# Mutating a nanobody against a LysR family regulator

The target is a LysR family transcriptional regulator from a Bacillota bacterium, possibly just one domain of the protein. The site is mostly helical, with exposed hydrophobic side chains lying among polar and charged ones.

Target sequence: MSLNLQEKNGCRLKMSQIEAFCTVIQTGSISEAARLCHITQPAVSMQVRDLEQYCQQRLLKRSNKGVTPTPAGLVVYEYCRKIMHLRQDLHLELKKFKQTP

Starting nanobody: QVQLVESGGGLVQAGGSLRLACIASGRTSRINAMAWFRQAPGKEREFVAAIDVLVGLKYYGESVKGRFTISRDNAKNTVYLQMNRLKPEDTAVYFCAATGLVPYLVRGPESYDFWGQGTQVTVSS

The two are predicted to dock like this:
């Protein structure tokens, strides 16, 4: 029995995967996300695929509206946004140590 | 491309309430986040609240958490800030902000492409 959700998969969750995935959802386009993330389209696809392997879920689907999240993709997007928010909170908290005396 | 107009500011006694509104116009179909910031005289612009349009996640600054509520109407072009239990420290110009591409730094003013002109909120003691 796995000790955690990702133990059997061996995948590591990376911030780059979270960033690429969220950008794809917000733009609806892998090519636009690649441009914004300053990486290639195959690299964006690989980041998303690695995140899907980590989650053991398909997160994106093709539709007449472009690339959109699956139901699992919406859940993962919500938590990815929370993670990015916490990262920003950390950076803001650390600023007060750089401004001492 | 996107224009934001705030309303609802004014003078209120400490402990009172105000509701701000921000109406977005122009190319609003591409707005993915909307936020409120405030700036008191002599201070830097402070994050107040934000809403992620796609999943409805709401974010609050620590100084306003529990007292302020951000919300959005069904049209998704208007965002509100309900401000309860107001304190003199809440006195500031409140700005509405929006962005078409939401970066991971939702609390940072640099993450927002469009800004309103601001509305004054004054809380007297």
């Amino acid at each position: 029995m796995s000790l955690n959700l990702q133990e059997k998969n061996g995948c590591r969750l990376k911030m780059s995967q979270i960033e690429a995935f969220c950008t794809v959802i917000q733009t609806g386009s892998i090519s636009e996300a690649a441009r914004l993330c300053h990486i290639t389209q195959p690299a964006v696809s690989m980041q998303v695929r690695d995140l899907e392997q980590y989650c053991q879920q398909r997160l994106l689907k093709r539709s007449n509206k472009g690339v959109t999240p699956t139901p699992a993709g919406l859940v993962v997007y919500e938590y990815c946004r929370k993670i990015m928010h916490l990262r920003q909170d950390l950076h803001l908290e650390l600023k007060k140590f750089k401004q001492t005396p | 491309q996107v224009q934001l107009v705030e309303s609802g500011g004014g003078l209120v006694q400490a402990g009172g309430s105000l509701r701000l509104a921000c109406i977005a116009s122009g190319r609003t179909s591409r707005i993915n986040a909307m936020a409120w910031f405030r700036q008191a005289p002599g201070k830097e612009r402070e994050f107040v609240a934000a809403i992620d349009v796609l999943v409805g996640l709401k974010y609050y600054g620590e100084s306003v958490k529990g007292r302020f509520t951000i919300s959005r109407d069904n049209a998704k072009n208007t965002v509100y800030l309900q401000m309860n239990r107001l304190k003199p420290e809440d006195t500031a110009v409140y700005f509405c902000a929006a962005t078409g591409l939401v970066p991971y730094l939702v609390r940072g003013p640099e993450s927002y492409d469009f800004w309103g002109q601001g509305t004054q909120v004054t809380v007297s003691s």

Structures and outcomes here are all computed, so each verdict reflects a predicted interface and no measured affinity. Numbering runs sequentially along each chain, without an antibody scheme.

In the starting model, the nanobody's CDR2 lies along the target helix that carries Leu74, Tyr77, Glu78, Arg81 and Lys82. CDR3 follows that helix from Arg81 to Leu92 and also reaches across to the target's Glu19, Gln26 and Leu36. Every mutation is made in the nanobody, and each variant is built on and compared with the best design so far.

## G100R

G100R, in CDR3, is predicted to be helpful. Gly100 has no steady contact with the target, and the arginine only grazes the target's Gln26. Elsewhere, the binder's Arg30 gains a hydrogen bond to the backbone of target Lys65, while its Arg107 lets go of target Gln88. Replacing a flexible glycine may change how the loop sits, so the benefit could be indirect. The mutation is carried forward.

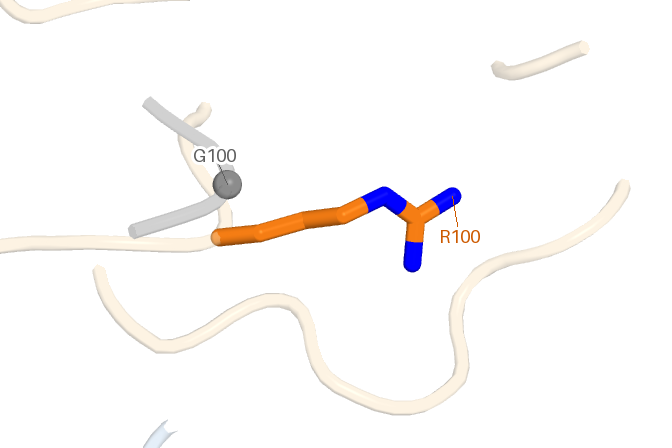
G100R, with no target residue near enough to draw; close-ups show the old side chain in gray, the new one in orange and target residues in blue. Dashes in these pictures mark polar contacts in a single prediction; only those that persist from model to model count as bonds in the text.

## V55Y

V55Y, in CDR2, gives a large predicted loss. Val55 nestles against the target's Leu74, Tyr77 and Glu78, whereas the tyrosine variant cannot be placed reliably on the target. A plausible reading is that the ring is too bulky for a spot so close to the helix. Valine stays.

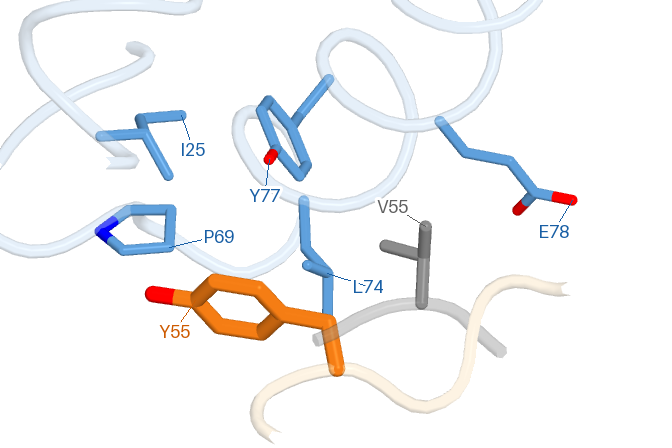
V55Y, shown with target residues including Leu74, Tyr77 and Glu78.

## V55I

V55I is predicted to be harmful. Isoleucine keeps valine's branched, nonpolar character and adds just one carbon, yet the valine's fit against target Leu74, Tyr77 and Glu78 again gives way to an uncertain pose. This suggests there is little room to spare, and the variant is dropped.

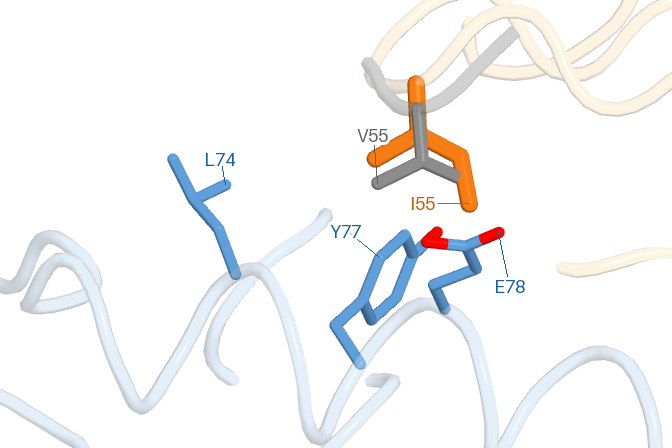
V55I beside the target's Leu74, Tyr77 and Glu78.

## L105D

L105D, in CDR3, brings a predicted gain. Leucine and aspartate both rest against the target's Gln88, and the only other change is that binder Val55 slips off target Leu74. These contacts do not explain the result, although a polar side chain may suit a glutamine neighbor better than leucine does. Asp105 joins Arg100 in the best design so far.

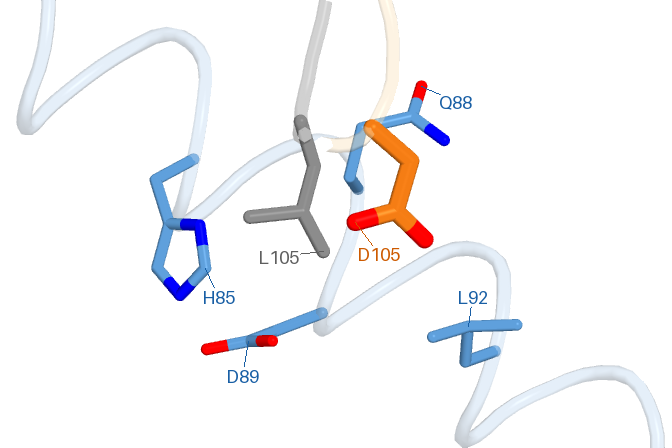
L105D with the target's His85, Gln88, Asp89 and Leu92.

## D52E

D52E, in CDR2, is predicted to be helpful. Asp52 makes a salt bridge to the target's Arg81 and a hydrogen bond to its Tyr77. Glutamate gives up the hydrogen bond but keeps the salt bridge and also lies against the arginine, while binder Val106 gains contact with target His85. The extra methylene probably lets the acid meet Arg81 more comfortably. The best design so far is now D52E/G100R/L105D.

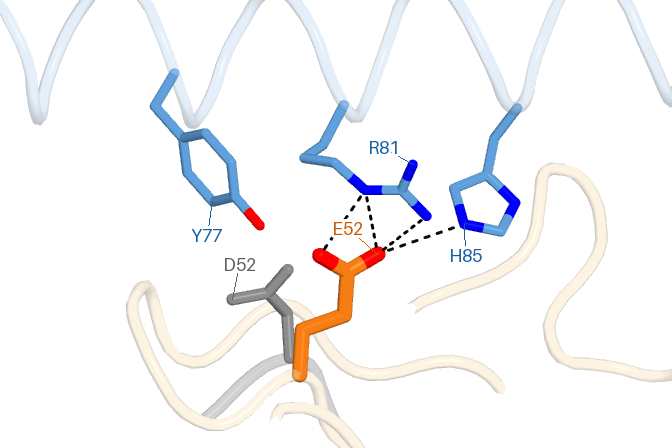
D52E with the target's Tyr77, Arg81 and His85.

## R107K

With R107K, in CDR3, the result is a predicted loss. Arg107 forms a salt bridge with the target's Asp89, but lysine finds no lasting partner. The charge is the same, so the difference likely lies in arginine's longer reach and its flat guanidinium group, which pairs well with a carboxylate. Arginine is retained.

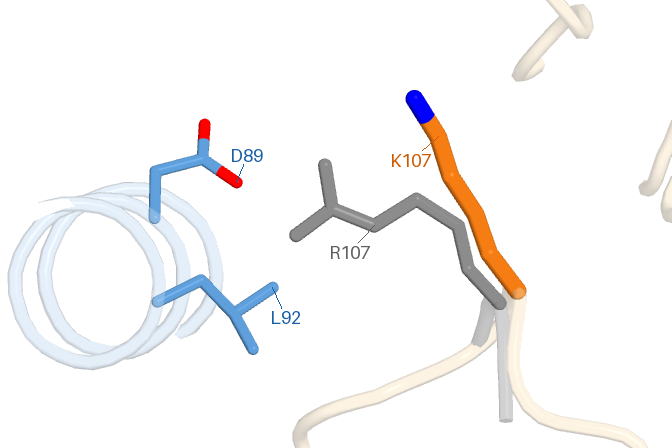
R107K next to the target's Asp89 and Leu92.

## L57H

L57H, in CDR2, is predicted to be harmful. Leu57 lies across the target's Glu78 and Lys82, and histidine touches the same residues, so the contacts alone do not account for the loss. Both target side chains have nonpolar stems beneath their charged tips, which leucine may cover better than a polar ring can. Leucine stays.

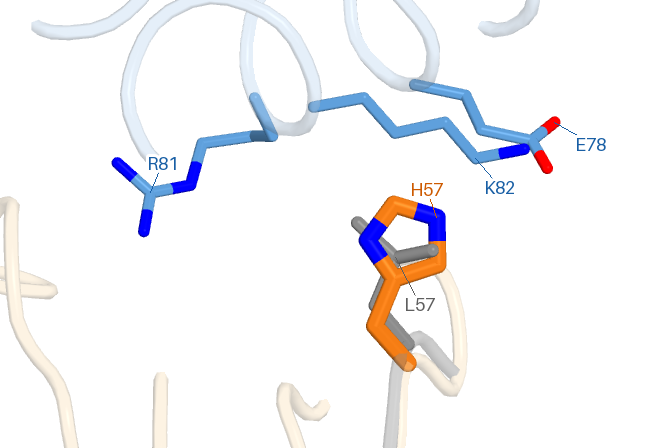
L57H with the target's Glu78, Arg81 and Lys82.

## P103I

P103I, in CDR3, comes out as a predicted loss. Pro103 hydrogen-bonds through its backbone to the target's Arg81. Isoleucine keeps that bond and adds packing and a backbone hydrogen bond with target Gln26, and binder Leu57 now touches Arg81.

CDR1, however, loses its hold: the binder's Arg30 leaves target Thr27 and Lys65, and its Asn32 no longer bonds to the Gln26 backbone. Proline may keep CDR3 in a shape that lets both loops engage together. The mutation is not kept.

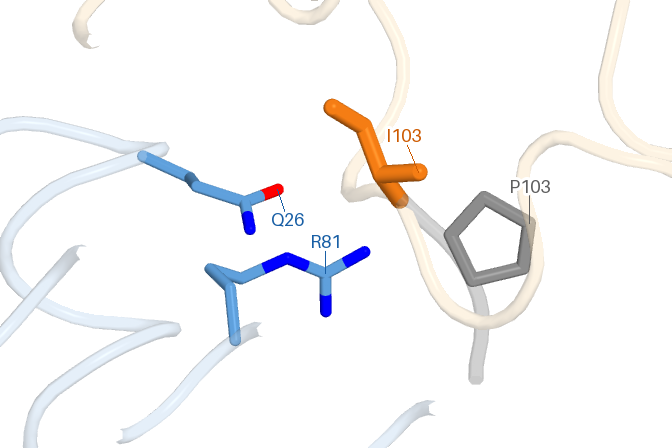
P103I with the target's Gln26 and Arg81.

## V102D

V102D, also in CDR3, is predicted to be very harmful. Val102 sits against the target's Gln26 and Arg81, with a backbone hydrogen bond to Gln26. Aspartate still touches and hydrogen-bonds to Gln26, and it forms a salt bridge with Arg81.

Meanwhile, binder Arg30 loses target Thr27 and Lys65, and binder Leu101 comes off target Leu36. The new ion pair apparently cannot pay for these losses or for stripping water from a carboxylate, especially as the binder's Glu52 already supplies Arg81 with a partner. Valine remains.

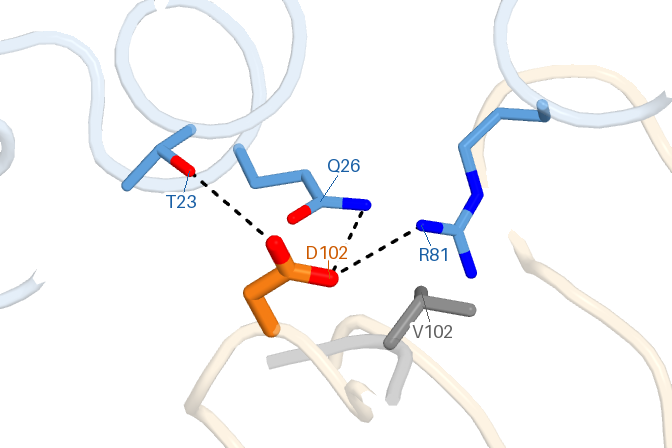
V102D among the target's Thr23, Gln26 and Arg81.

## L57E

L57E produces a large predicted loss. Where leucine covers the target's Glu78 and Lys82, glutamate brings a negative charge close to Glu78. Repulsion probably adds to the cost of giving up nonpolar packing, and no salt bridge to Lys82 appears in compensation. The variant is set aside.

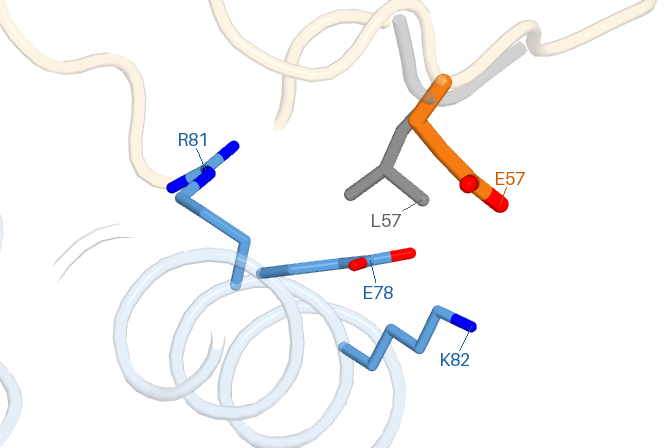
L57E with the target's Glu78, Arg81 and Lys82.

## V55S

V55S is predicted to be harmful. In the best design so far, Val55 again touches the target's Leu74 along with Tyr77 and Glu78. Serine keeps Tyr77 and Glu78 but misses Leu74. Binder Leu54 also loses Leu74, and binder Val106 loses target His85. Taken with the tyrosine and isoleucine results, this suggests a space that needs filling with a nonpolar group of just valine's size. Serine is rejected.

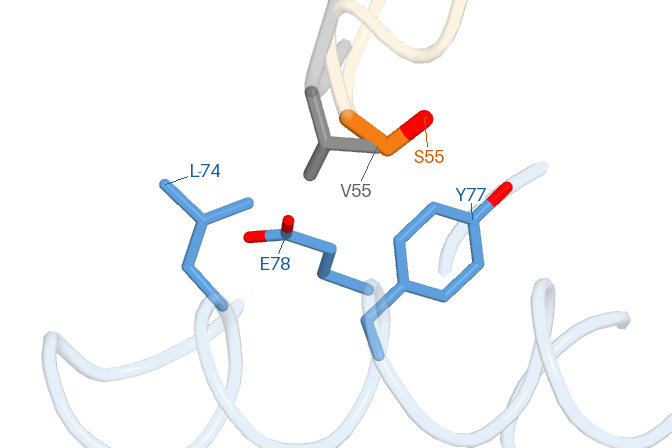
V55S beside the target's Leu74, Tyr77 and Glu78.

## E52K

For E52K, the predicted loss is large. Glu52 leans on the target's Arg81 and pairs with its charge, while the lysine variant has no dependable pose. Reversing the charge removes the acid and would put a cation next to the arginine, a likely cause of the loss. Glutamate stays.

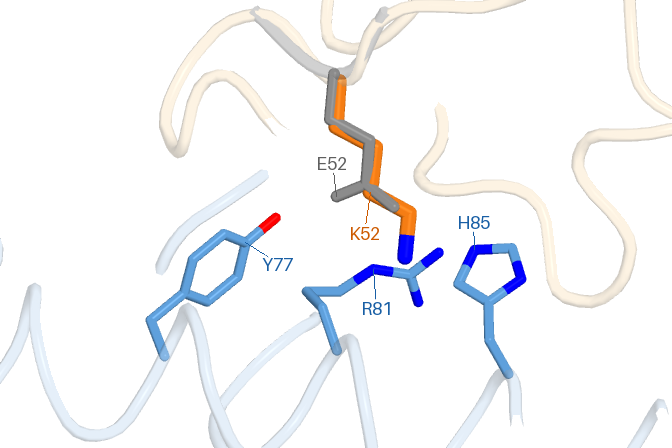
E52K laid onto the earlier design's pose, with the target's Tyr77, Arg81 and His85.

## E52Y

E52Y is predicted to be strongly harmful. A tyrosine can in principle stack against an arginine, but here the glutamate's salt bridge to target Arg81 is gone and the model settles on no convincing arrangement. Of the residues tried at position 52, only the acids give a defined pose, which points to negative charge as the requirement, though bulk may matter too. The mutation is discarded.

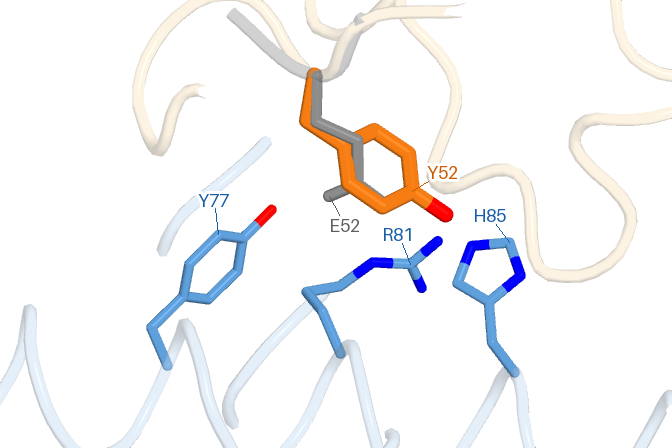
E52Y superposed on the earlier design's pose, with the target's Tyr77, Arg81 and His85.

## L57V

L57V leads to a predicted loss. The shorter side chain keeps the target's Glu78 but trades Lys82 for Tyr77. Binder Glu52 gains packing and a hydrogen bond with Tyr77, and binder Tyr59 bonds to target Arg81. At the same time, Arg30 and Asn32 in CDR1 lose their contacts with target Gln26, Thr27 and Lys65.

The nanobody seems to shift, gaining at CDR2 at the expense of CDR1. Being nonpolar is apparently not enough without leucine's length, and Leu57 is kept.

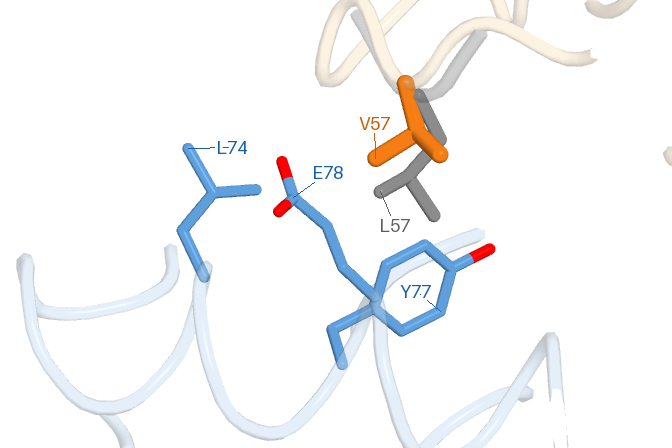
L57V, with the old binder laid onto the new pose and the target's Leu74, Tyr77 and Glu78 drawn.

## L57K

L57K is predicted to be very harmful. Leucine's packing against the target's Glu78 and Lys82 is replaced by a pose too uncertain to interpret. Lysine could pair with Glu78, but it would also approach the target's Arg81 and Lys82. Since both charges fare badly here, this mixed surface seems better served by a neutral side chain. Leucine remains.

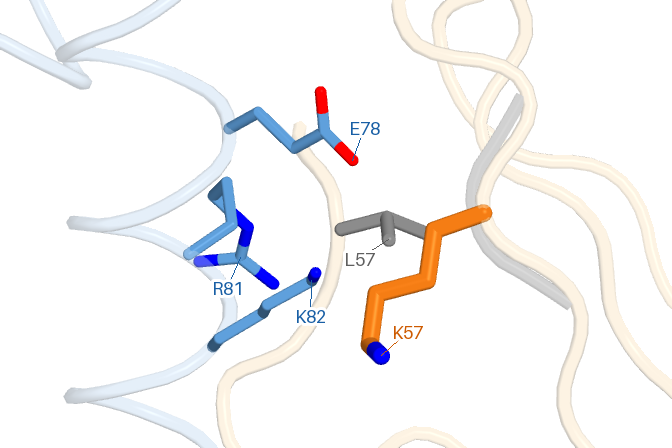
L57K laid onto the earlier design's pose, with the target's Glu78, Arg81 and Lys82.

## V55K

V55K results in a large predicted loss. The valine fits against target Leu74, Tyr77 and Glu78, but with lysine the nanobody finds no well-defined position. Although Glu78 offers an opposite charge, a long, charged side chain is probably a poor match for this tight, partly hydrophobic spot. The variant is not taken forward.

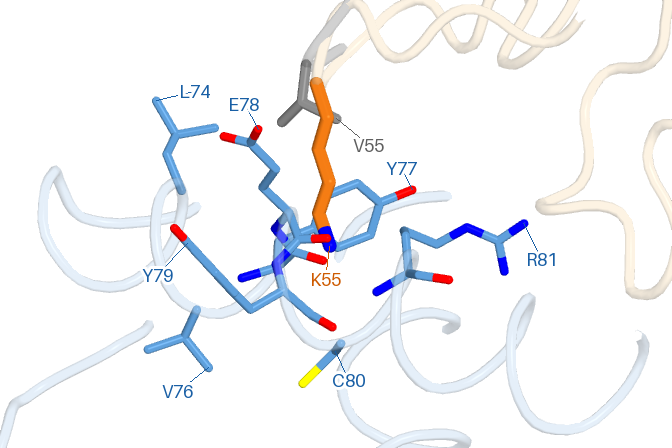
V55K superposed on the earlier design's pose, with target residues including Leu74, Tyr77, Glu78 and Arg81.

## L101V

L101V, in CDR3, is predicted to be harmless, with essentially no change either way. Leu101 rests on the target's Leu36, whereas valine only brushes Leu36 and Gln26. Loosening this hydrophobic contact costs little, so it probably contributes only modestly. With nothing gained, leucine is kept.

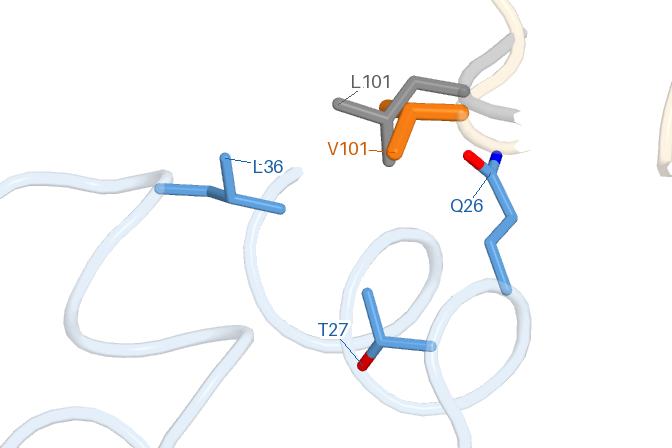
L101V with the target's Gln26, Thr27 and Leu36.

## The final design

The best design overall is D52E/G100R/L105D. It represents a large predicted gain over the starting nanobody, and its modelled interface is moderately confident.

Final sequence: QVQLVESGGGLVQAGGSLRLACIASGRTSRINAMAWFRQAPGKEREFVAAIEVLVGLKYYGESVKGRFTISRDNAKNTVYLQMNRLKPEDTAVYFCAATRLVPYDVRGPESYDFWGQGTQVTVSS

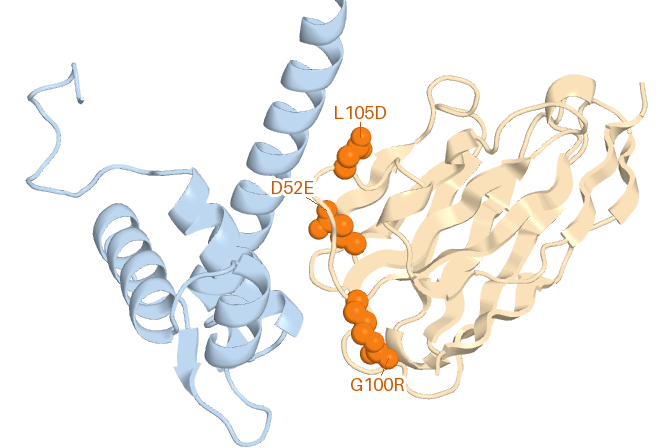
The whole final complex, with the target in pale blue, the binder in pale orange and the side chains that differ from the start as orange spheres.

## What this target wants from a binder

The predictions favor a binder that pairs with the charges on the target's long helix and fits its nonpolar surface closely. Target Arg81 calls for an acid at binder position 52, with glutamate ahead of aspartate. Target Asp89 is better served by arginine than by lysine at position 107. Valine at 55 suits the patch formed by target Leu74, Tyr77 and Glu78, and leucine at 57 spans Glu78 and Lys82. Every replacement tried at those two positions is a predicted loss.

In CDR3, the models favor Val102 and Pro103 against target Gln26 and Arg81. They also favor arginine at 100 and aspartate at 105, though direct contacts explain neither well. Position 101 accepts leucine or valine.

The changes to avoid, on these predictions, are added bulk or polarity at 55, either charge at 57, loss of the acid at 52 and an extra acid at 102. A new contact also needs to be weighed against the whole interface: several variants that add one are still predicted losses, and they also release the binder's Arg30 from target Thr27 and Lys65.